Q: The target is a calcineurin-like phosphoesterase domain-containing protein.

Target sequence: MYDEFYANRQTWNGDKNMNNVYFCSDFHFCHDRDFIYKPRGFDSIYEMNEQIIKNFNEVVDWTDDLYILGDCFLNNNEEGMSYMRRLPGKKHIIWGNHDTVARQELMWLENFDCLGYAHRMRLNGYSLYLSHYPTLTANHDDDKPLKRKTVCLCGHSHVQDKFQDFDKGLIYHVELDAHNCYPVLFEDIIKDIKEKLHEKEN

Starting minibinder: SELEEKLEKILEEAKEKIRELVKEYPEASDKKIGNEVYPFFAEKLFQLAKEAPKSEVERIKEFVEEGFEELKEELAKR

Structure prediction before any mutation:
Amino acid sequence: MYDEFYANRQTWNGDKNMNNVYFCSDFHFCHDRDFIYKPRGFDSIYEMNEQIIKNFNEVVDWTDDLYILGDCFLNNNEEGMSYMRRLPGKKHIIWGNHDTVARQELMWLENFDCLGYAHRMRLNGYSLYLSHYPTLTANHDDDKPLKRKTVCLCGHSHVQDKFQDFDKGLIYHVELDAHNCYPVLFEDIIKDIKEKLHEKEN
Amino acid sequence: SELEEKLEKILEEAKEKIRELVKEYPEASDKKIGNEVYPFFAEKLFQLAKEAPKSEVERIKEFVEEGFEELKEELAKR
Repeated sequence: MYDEFYANRQTWNGDKNMNNVYFCSDFHFCHDRDFIYKPRGFDSIYEMNEQIIKNFNEVVDWTDDLYILGDCFLNNNEEGMSYMRRLPGKKHIIWGNHDTVARQELMWLENFDCLGYAHRMRLNGYSLYLSHYPTLTANHDDDKPLKRKTVCLCGHSHVQDKFQDFDKGLIYHVELDAHNCYPVLFEDIIKDIKEKLHEKEN
Repeated sequence: SELEEKLEKILEEAKEKIRELVKEYPEASDKKIGNEVYPFFAEKLFQLAKEAPKSEVERIKEFVEEGFEELKEELAKR
């Protein structure tokens, strides 16, 4: 069960009230199309919306950081914002192709940290490039250690695989479709990358 | 300032909600109580921000994070 796995990690990380950092994308709240909610295992958009909120509130503390890499909601802006408001954490948004200017303004007013269309950051010595779109970054094909490479975290494609074009770059997918509608802990992303790199060697 | 007084009032309302929930549900976890209180606090600040001049909105957004940390401390007092 996802909860058991993440609960064990929360126990290890939570003993000093340390803030965790989570990544996700492509909620598509209120996007009432079965090609959105059926592949995610839901019979209705309402079921999908409510289960995503439940999943996130079980895992993310409101004092943690949550990075959302775009495509937050569609159709009904007021209803979409109501779901975004119920998401836990200090919320940081990268814009996707469905995040219209009107939706961006609404999120800005709701205390979302609006980072634009791409954002570069360092976290625990790792270099991250945050973009809604899969992006090949520099330094991947060098014979350098992981901390000297840039990892693209992205969504958009609604894929179920975590990795894309691994022979060409470090592109890691954080959309809900790849993670059973749960957010991804930063340390788990790094673990996945290290395991994938080890598999490639062998 | 008038803004700071409104912000502090909203924070105190959220702290009072914590105290009420702890009394009513003494076996509830900090996370369960927090999942009720944090969105209540955030919603109050959102309503204030909707009517505020844009010059005040950035301060209200900063206060959400400050308030979350204070509410975490309030929860820890049980």

A: All structures and binding outcomes here are computed predictions, and none has been measured.

Q: Pro39, in the binder's second helix, rests against target Trp62. What does Pro39→Ile do?

A: Predicted binding is greatly reduced, and the variant has no reliable placement on the target. Isoleucine may be too bulky here, or proline may give the helix a shape the interface needs.

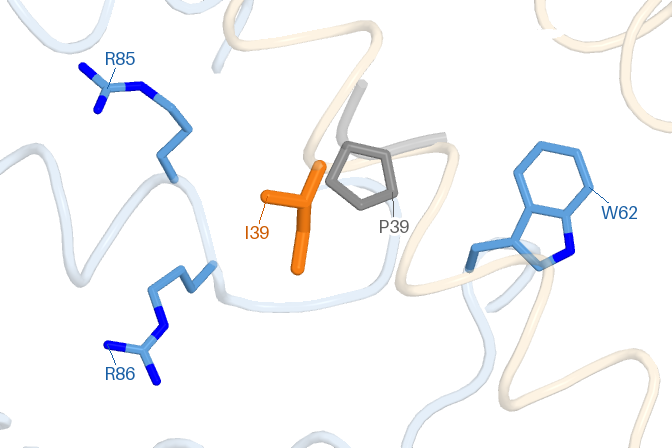
Pro39→Ile near target Trp62, Arg85 and Arg86, with the old side chain gray, the new one orange and target residues blue. These views use one predicted model apiece and draw its polar contacts as dashes; the description keeps to bonds found in a majority of the models.

Q: Binder Glu5, in the first helix, makes no lasting contact with the target. What about Glu5→Lys?

A: Predicted binding is essentially unchanged. Lysine makes no lasting contact either, so the charge reversal is probably too remote to matter.

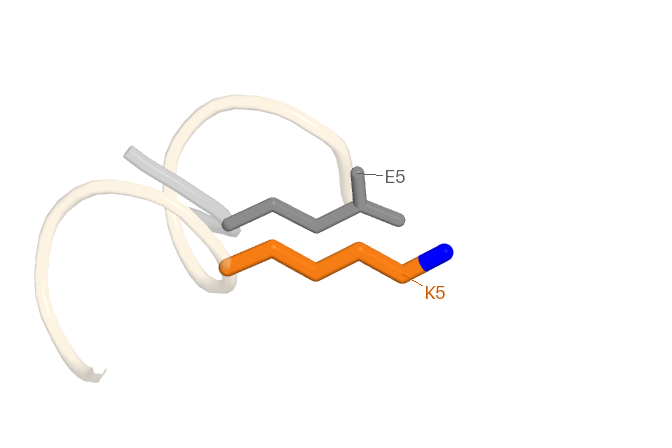
Glu5→Lys, with no target residue close enough to draw.

Q: In the third helix, binder Lys61 hydrogen-bonds to the backbone of target Trp108 and lies against Asn111. How does Lys61→Asn fare?

A: Predicted affinity is lower, with no dependable bound arrangement. Asparagine can donate hydrogen bonds, but it is uncharged and probably too short to reach that backbone.

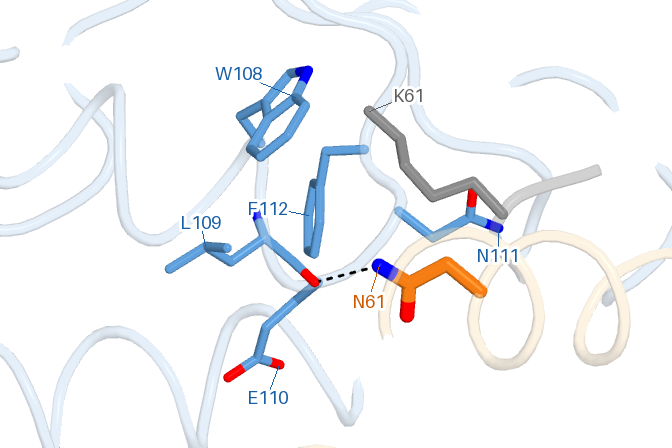
Lys61→Asn beside target residues Trp108 through Phe112.

Q: Glu43, on the binder's second helix, forms a salt bridge with target Arg85. What happens with Glu43→Val?

A: This is predicted to weaken binding sharply, and the binder's position becomes uncertain. Valine is short and nonpolar, which likely leaves the arginine without a partner.

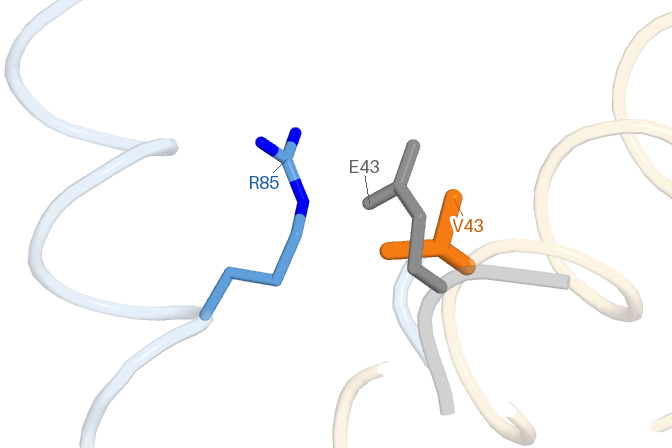
Glu43→Val beside target Arg85.

Q: Binder Asn35, in the same helix, only grazes target Asn57 and Trp62. And Asn35→Leu?

A: Predicted affinity is much lower, and no convincing complex emerges. Such light contacts hardly explain the loss, though leucine may be unsuitable because it cannot hydrogen-bond through its side chain.

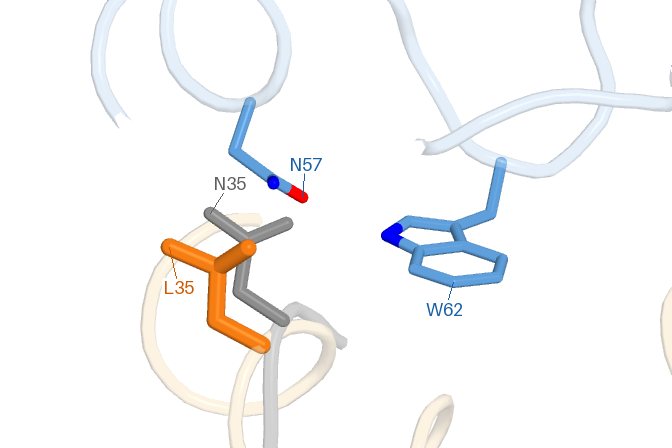
Asn35→Leu, overlaid on the parent's pose, near target Asn57 and Trp62.

Q: Further along that helix, binder Phe46 sits against target Glu110. What follows from Phe46→Ile?

A: Predicted binding is reduced, and the docking becomes unreliable. Isoleucine is also hydrophobic, so the ring's broad, flat surface may be what counts.

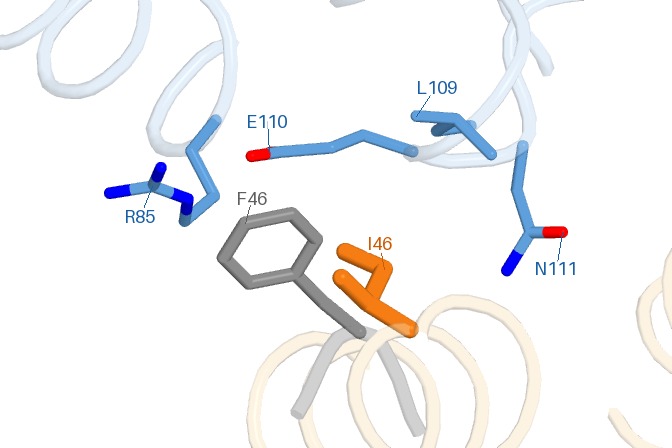
Phe46→Ile near target Arg85, Leu109, Glu110 and Asn111.

Q: Back at the binder proline that touches target Trp62, what does Pro39→Phe give?

A: A large drop in predicted affinity, without a trustworthy pose. An aromatic ring might seem a natural partner for tryptophan, but both replacements suggest that this site needs proline's compactness or its effect on the backbone.

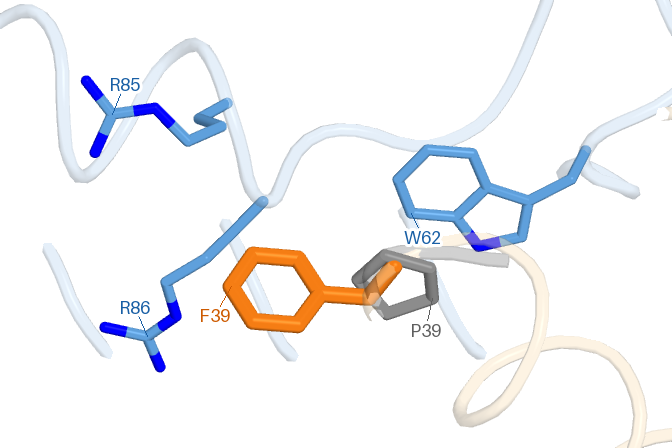
Pro39→Phe, overlaid on the parent's pose, near target Trp62, Arg85 and Arg86.

Q: What about Phe46→Glu, replacing the binder ring that meets target Glu110?

A: Predicted binding is severely reduced, more than with isoleucine, and the pose is in doubt. Glutamate probably both forfeits the ring's packing and repels Glu110.

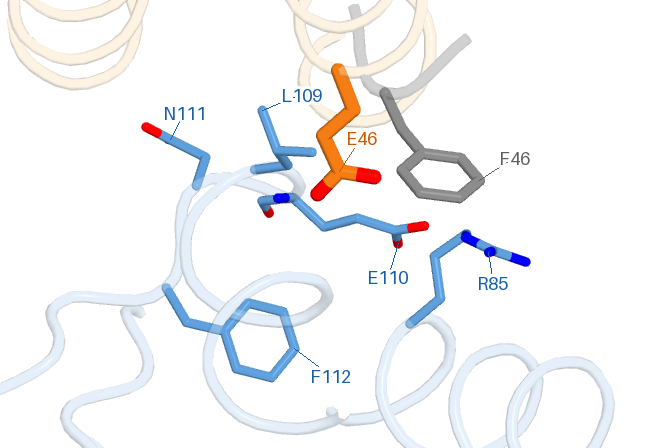
Phe46→Glu near target Arg85 and Leu109 through Phe112.

Q: Binder Lys61 reaches target Trp108 and Asn111. How does Lys61→Ile compare?

A: It is predicted to weaken binding greatly, with no credible docking. Isoleucine lacks lysine's reach and also any side-chain hydrogen-bond donor, which may be why it fares worse than asparagine.

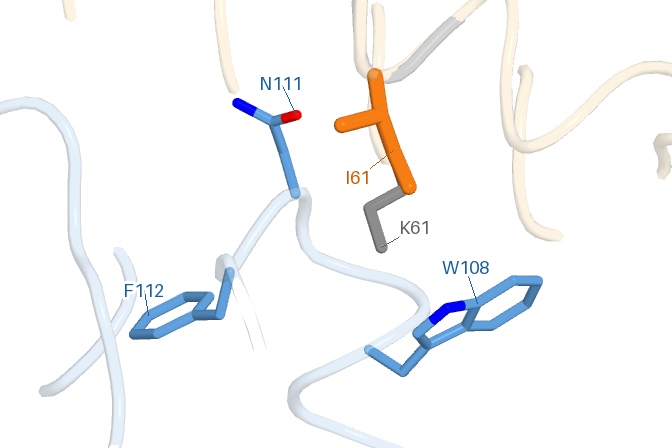
Lys61→Ile, overlaid on the parent's pose, near target Trp108, Asn111 and Phe112.

Q: Binder Glu65, in the third helix, leans on target Lys90. What does Glu65→Gln do?

A: Predicted affinity stays about the same, so the parent sequence is kept. Glutamine still leans on Lys90, and binder Glu58 gains a hydrogen bond to target Trp108. The negative charge at position 65 seems dispensable.

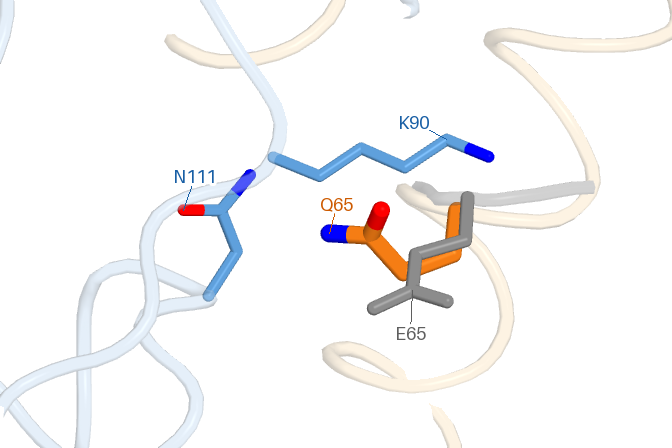
Glu65→Gln beside target Lys90 and Asn111.

Q: And Lys61→Arg, at the binder lysine that bonds to target Trp108's backbone and touches Asn111?

A: Predicted binding is improved, and this variant becomes the parent sequence. Arginine hydrogen-bonds to the backbones of target Trp108 and Phe112 while lying against Trp108 and Asn111. The binder shifts, and its Asn35 gains a hydrogen bond to target Trp62. Arginine keeps the length and positive charge that asparagine and isoleucine lack, and its broad guanidinium tip probably suits backbone carbonyls better than lysine's amine.

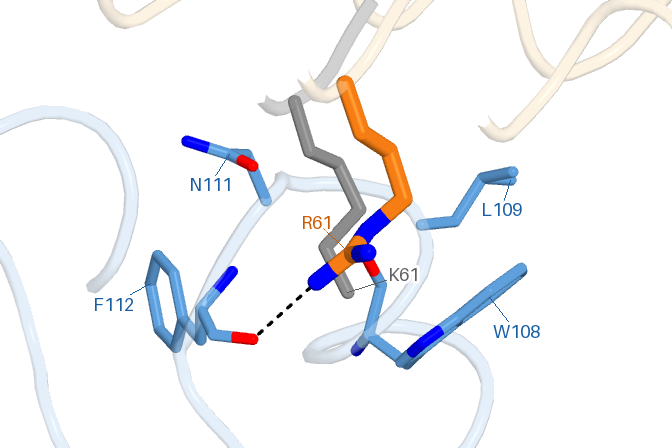
Lys61→Arg near target Trp108, Leu109, Asn111 and Phe112.

Q: Binder Ala42, in the second helix, just brushes target Arg85 and Glu110. What happens with Ala42→Arg?

A: Predicted affinity is higher, and the mutation joins the parent sequence. Arginine forms a salt bridge with target Glu110, hydrogen-bonds to its backbone and packs against Phe112. Elsewhere, binder Asn35 gains a hydrogen bond to target Asn57, and binder Lys31 trades backbone bonds with target Asn57 and Val60 for one with Glu58. Arginine's added reach apparently outweighs the cost of approaching the target's positively charged Lys91.

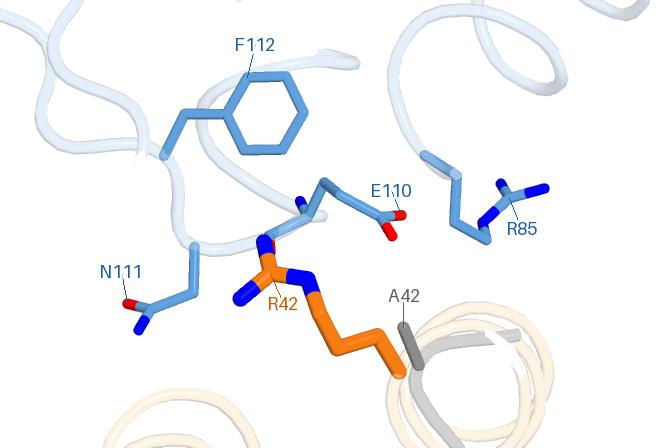
Ala42→Arg near target Arg85, Glu110, Asn111 and Phe112.

Q: One turn away, binder Tyr38 packs against target Trp62. What does Tyr38→Arg do?

A: Predicted binding is much reduced, and the binder finds no well-defined position. The tyrosine ring probably covers the tryptophan in a way that a flexible, charged chain cannot.

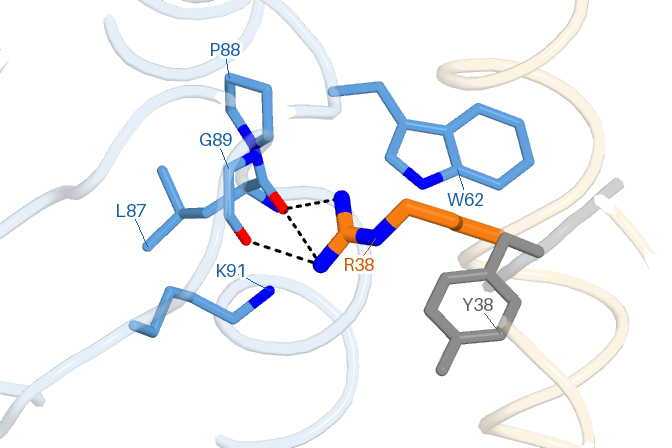
Tyr38→Arg near target Trp62, Leu87, Pro88, Gly89 and Lys91.

Q: In the current parent sequence, Glu43 rests against target Arg85. How does Glu43→Asp fare?

A: Predicted affinity falls steeply. Aspartate makes no lasting target contact, and the binder shifts. Its Arg42, Arg61 and Glu65 gain contacts, but its Asn35 loses hydrogen bonds to target Asn57 and Val60. Since aspartate keeps the charge, and valine is also short, glutamate's length seems important.

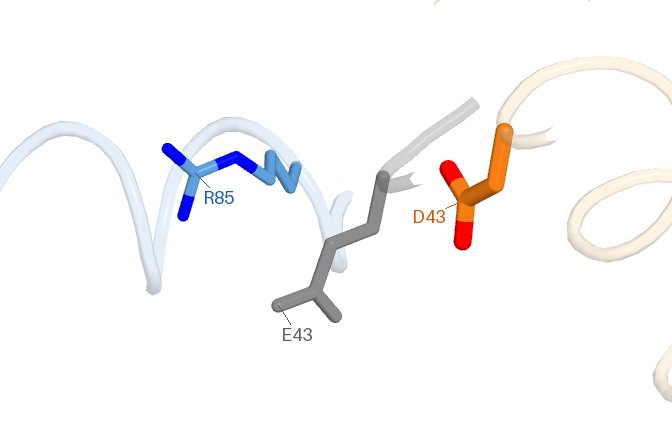
Glu43→Asp beside target Arg85.

Q: Binder Val64, in the third helix, touches target Asn111. What about Val64→Asp?

A: This is predicted to strengthen binding, and it is carried into the parent sequence. Aspartate keeps the packing and adds a hydrogen bond to Asn111, whose amide likely prefers a polar partner. Binder Phe46 now meets Asn111 too. The gain comes even though binder Arg42 loses its Glu110 salt bridge and Phe112 contact, and binder Lys50 nears the like-charged target Arg85.

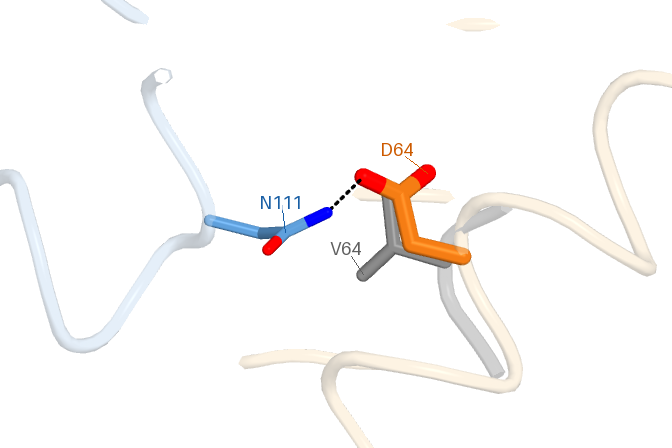
Val64→Asp beside target Asn111.

Q: Binder Glu65 now forms a salt bridge with target Lys90 and a hydrogen bond with Asn111. What does Glu65→His give?

A: Predicted binding is about unchanged, and the parent sequence keeps glutamate. Histidine retains the bond to Asn111 without the salt bridge. As with glutamine, the charge pairing appears to add little.

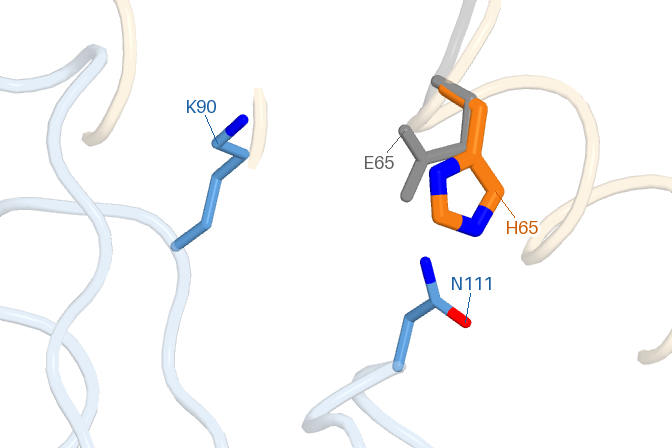
Glu65→His beside target Lys90 and Asn111.

Q: Binder Arg42 hydrogen-bonds to target Glu110's backbone and sits close to Lys91. What happens with Arg42→Gln?

A: Predicted affinity is lower, so arginine stays. Glutamine removes the like-charge pairing but holds no lasting target contact. The binder shifts, gaining contacts through its Lys31 and Lys54 while losing others, including Asn35 with target Asn57 and Phe46 with target Asn111. Like alanine, glutamine probably lacks the reach to anchor this spot.

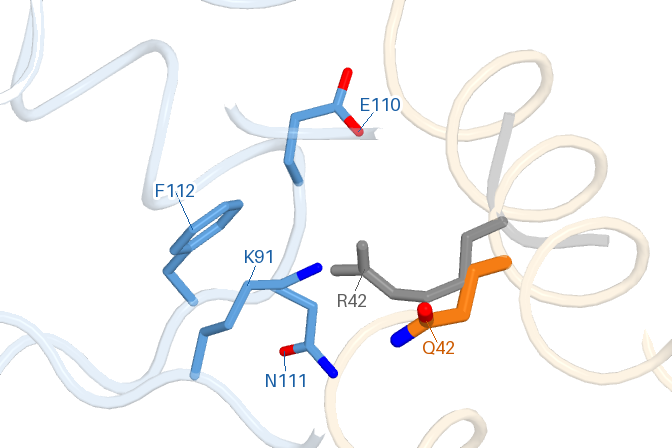
Arg42→Gln near target Lys91, Glu110, Asn111 and Phe112.

Q: Which design is best overall?

A: The one carrying Ala42→Arg + Lys61→Arg + Val64→Asp. Its predicted binding is greatly improved over the start, and its interface is modelled with confidence.

Final sequence: SELEEKLEKILEEAKEKIRELVKEYPEASDKKIGNEVYPFFREKLFQLAKEAPKSEVERIREFDEEGFEELKEELAKR

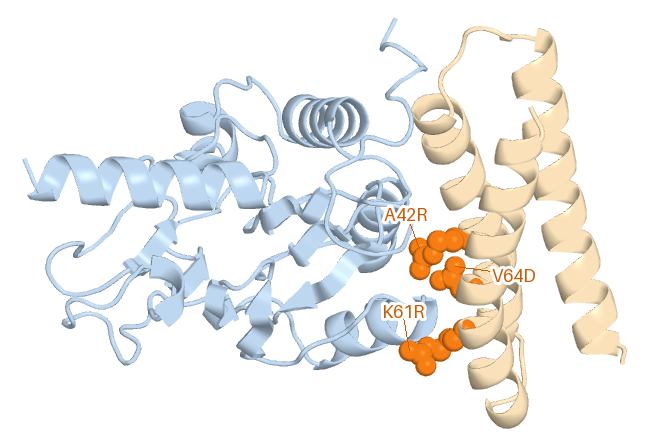
The final complex, with the target pale blue, the binder pale orange and side chains that differ from the start as orange spheres.

Q: What does this target want from a binder?

A: The predictions favor a binder whose second and third helices engage two patches. Around target Trp108 through Phe112, they favor arginines at binder positions 42 and 61, long enough to hydrogen-bond to the backbone, a hydrogen-bond acceptor such as aspartate at 64 for Asn111, and an aromatic ring at 46.

Around target Trp62, they favor the binder's aromatic Tyr38 and polar Asn35. Binder Lys31, Phe68, Leu71 and Lys72 also contact this patch, though their importance is untested. Binder Pro39 and Glu43 are worth keeping even though neither holds a steady contact in the final model, while positions 5 and 65 tolerate the changes tried.

The predictions disfavor shorter side chains at binder positions 42, 43 and 61, bulky hydrophobic ones at 39, leucine at 35, and above all at the two rings tested, 38 and 46, a charged replacement.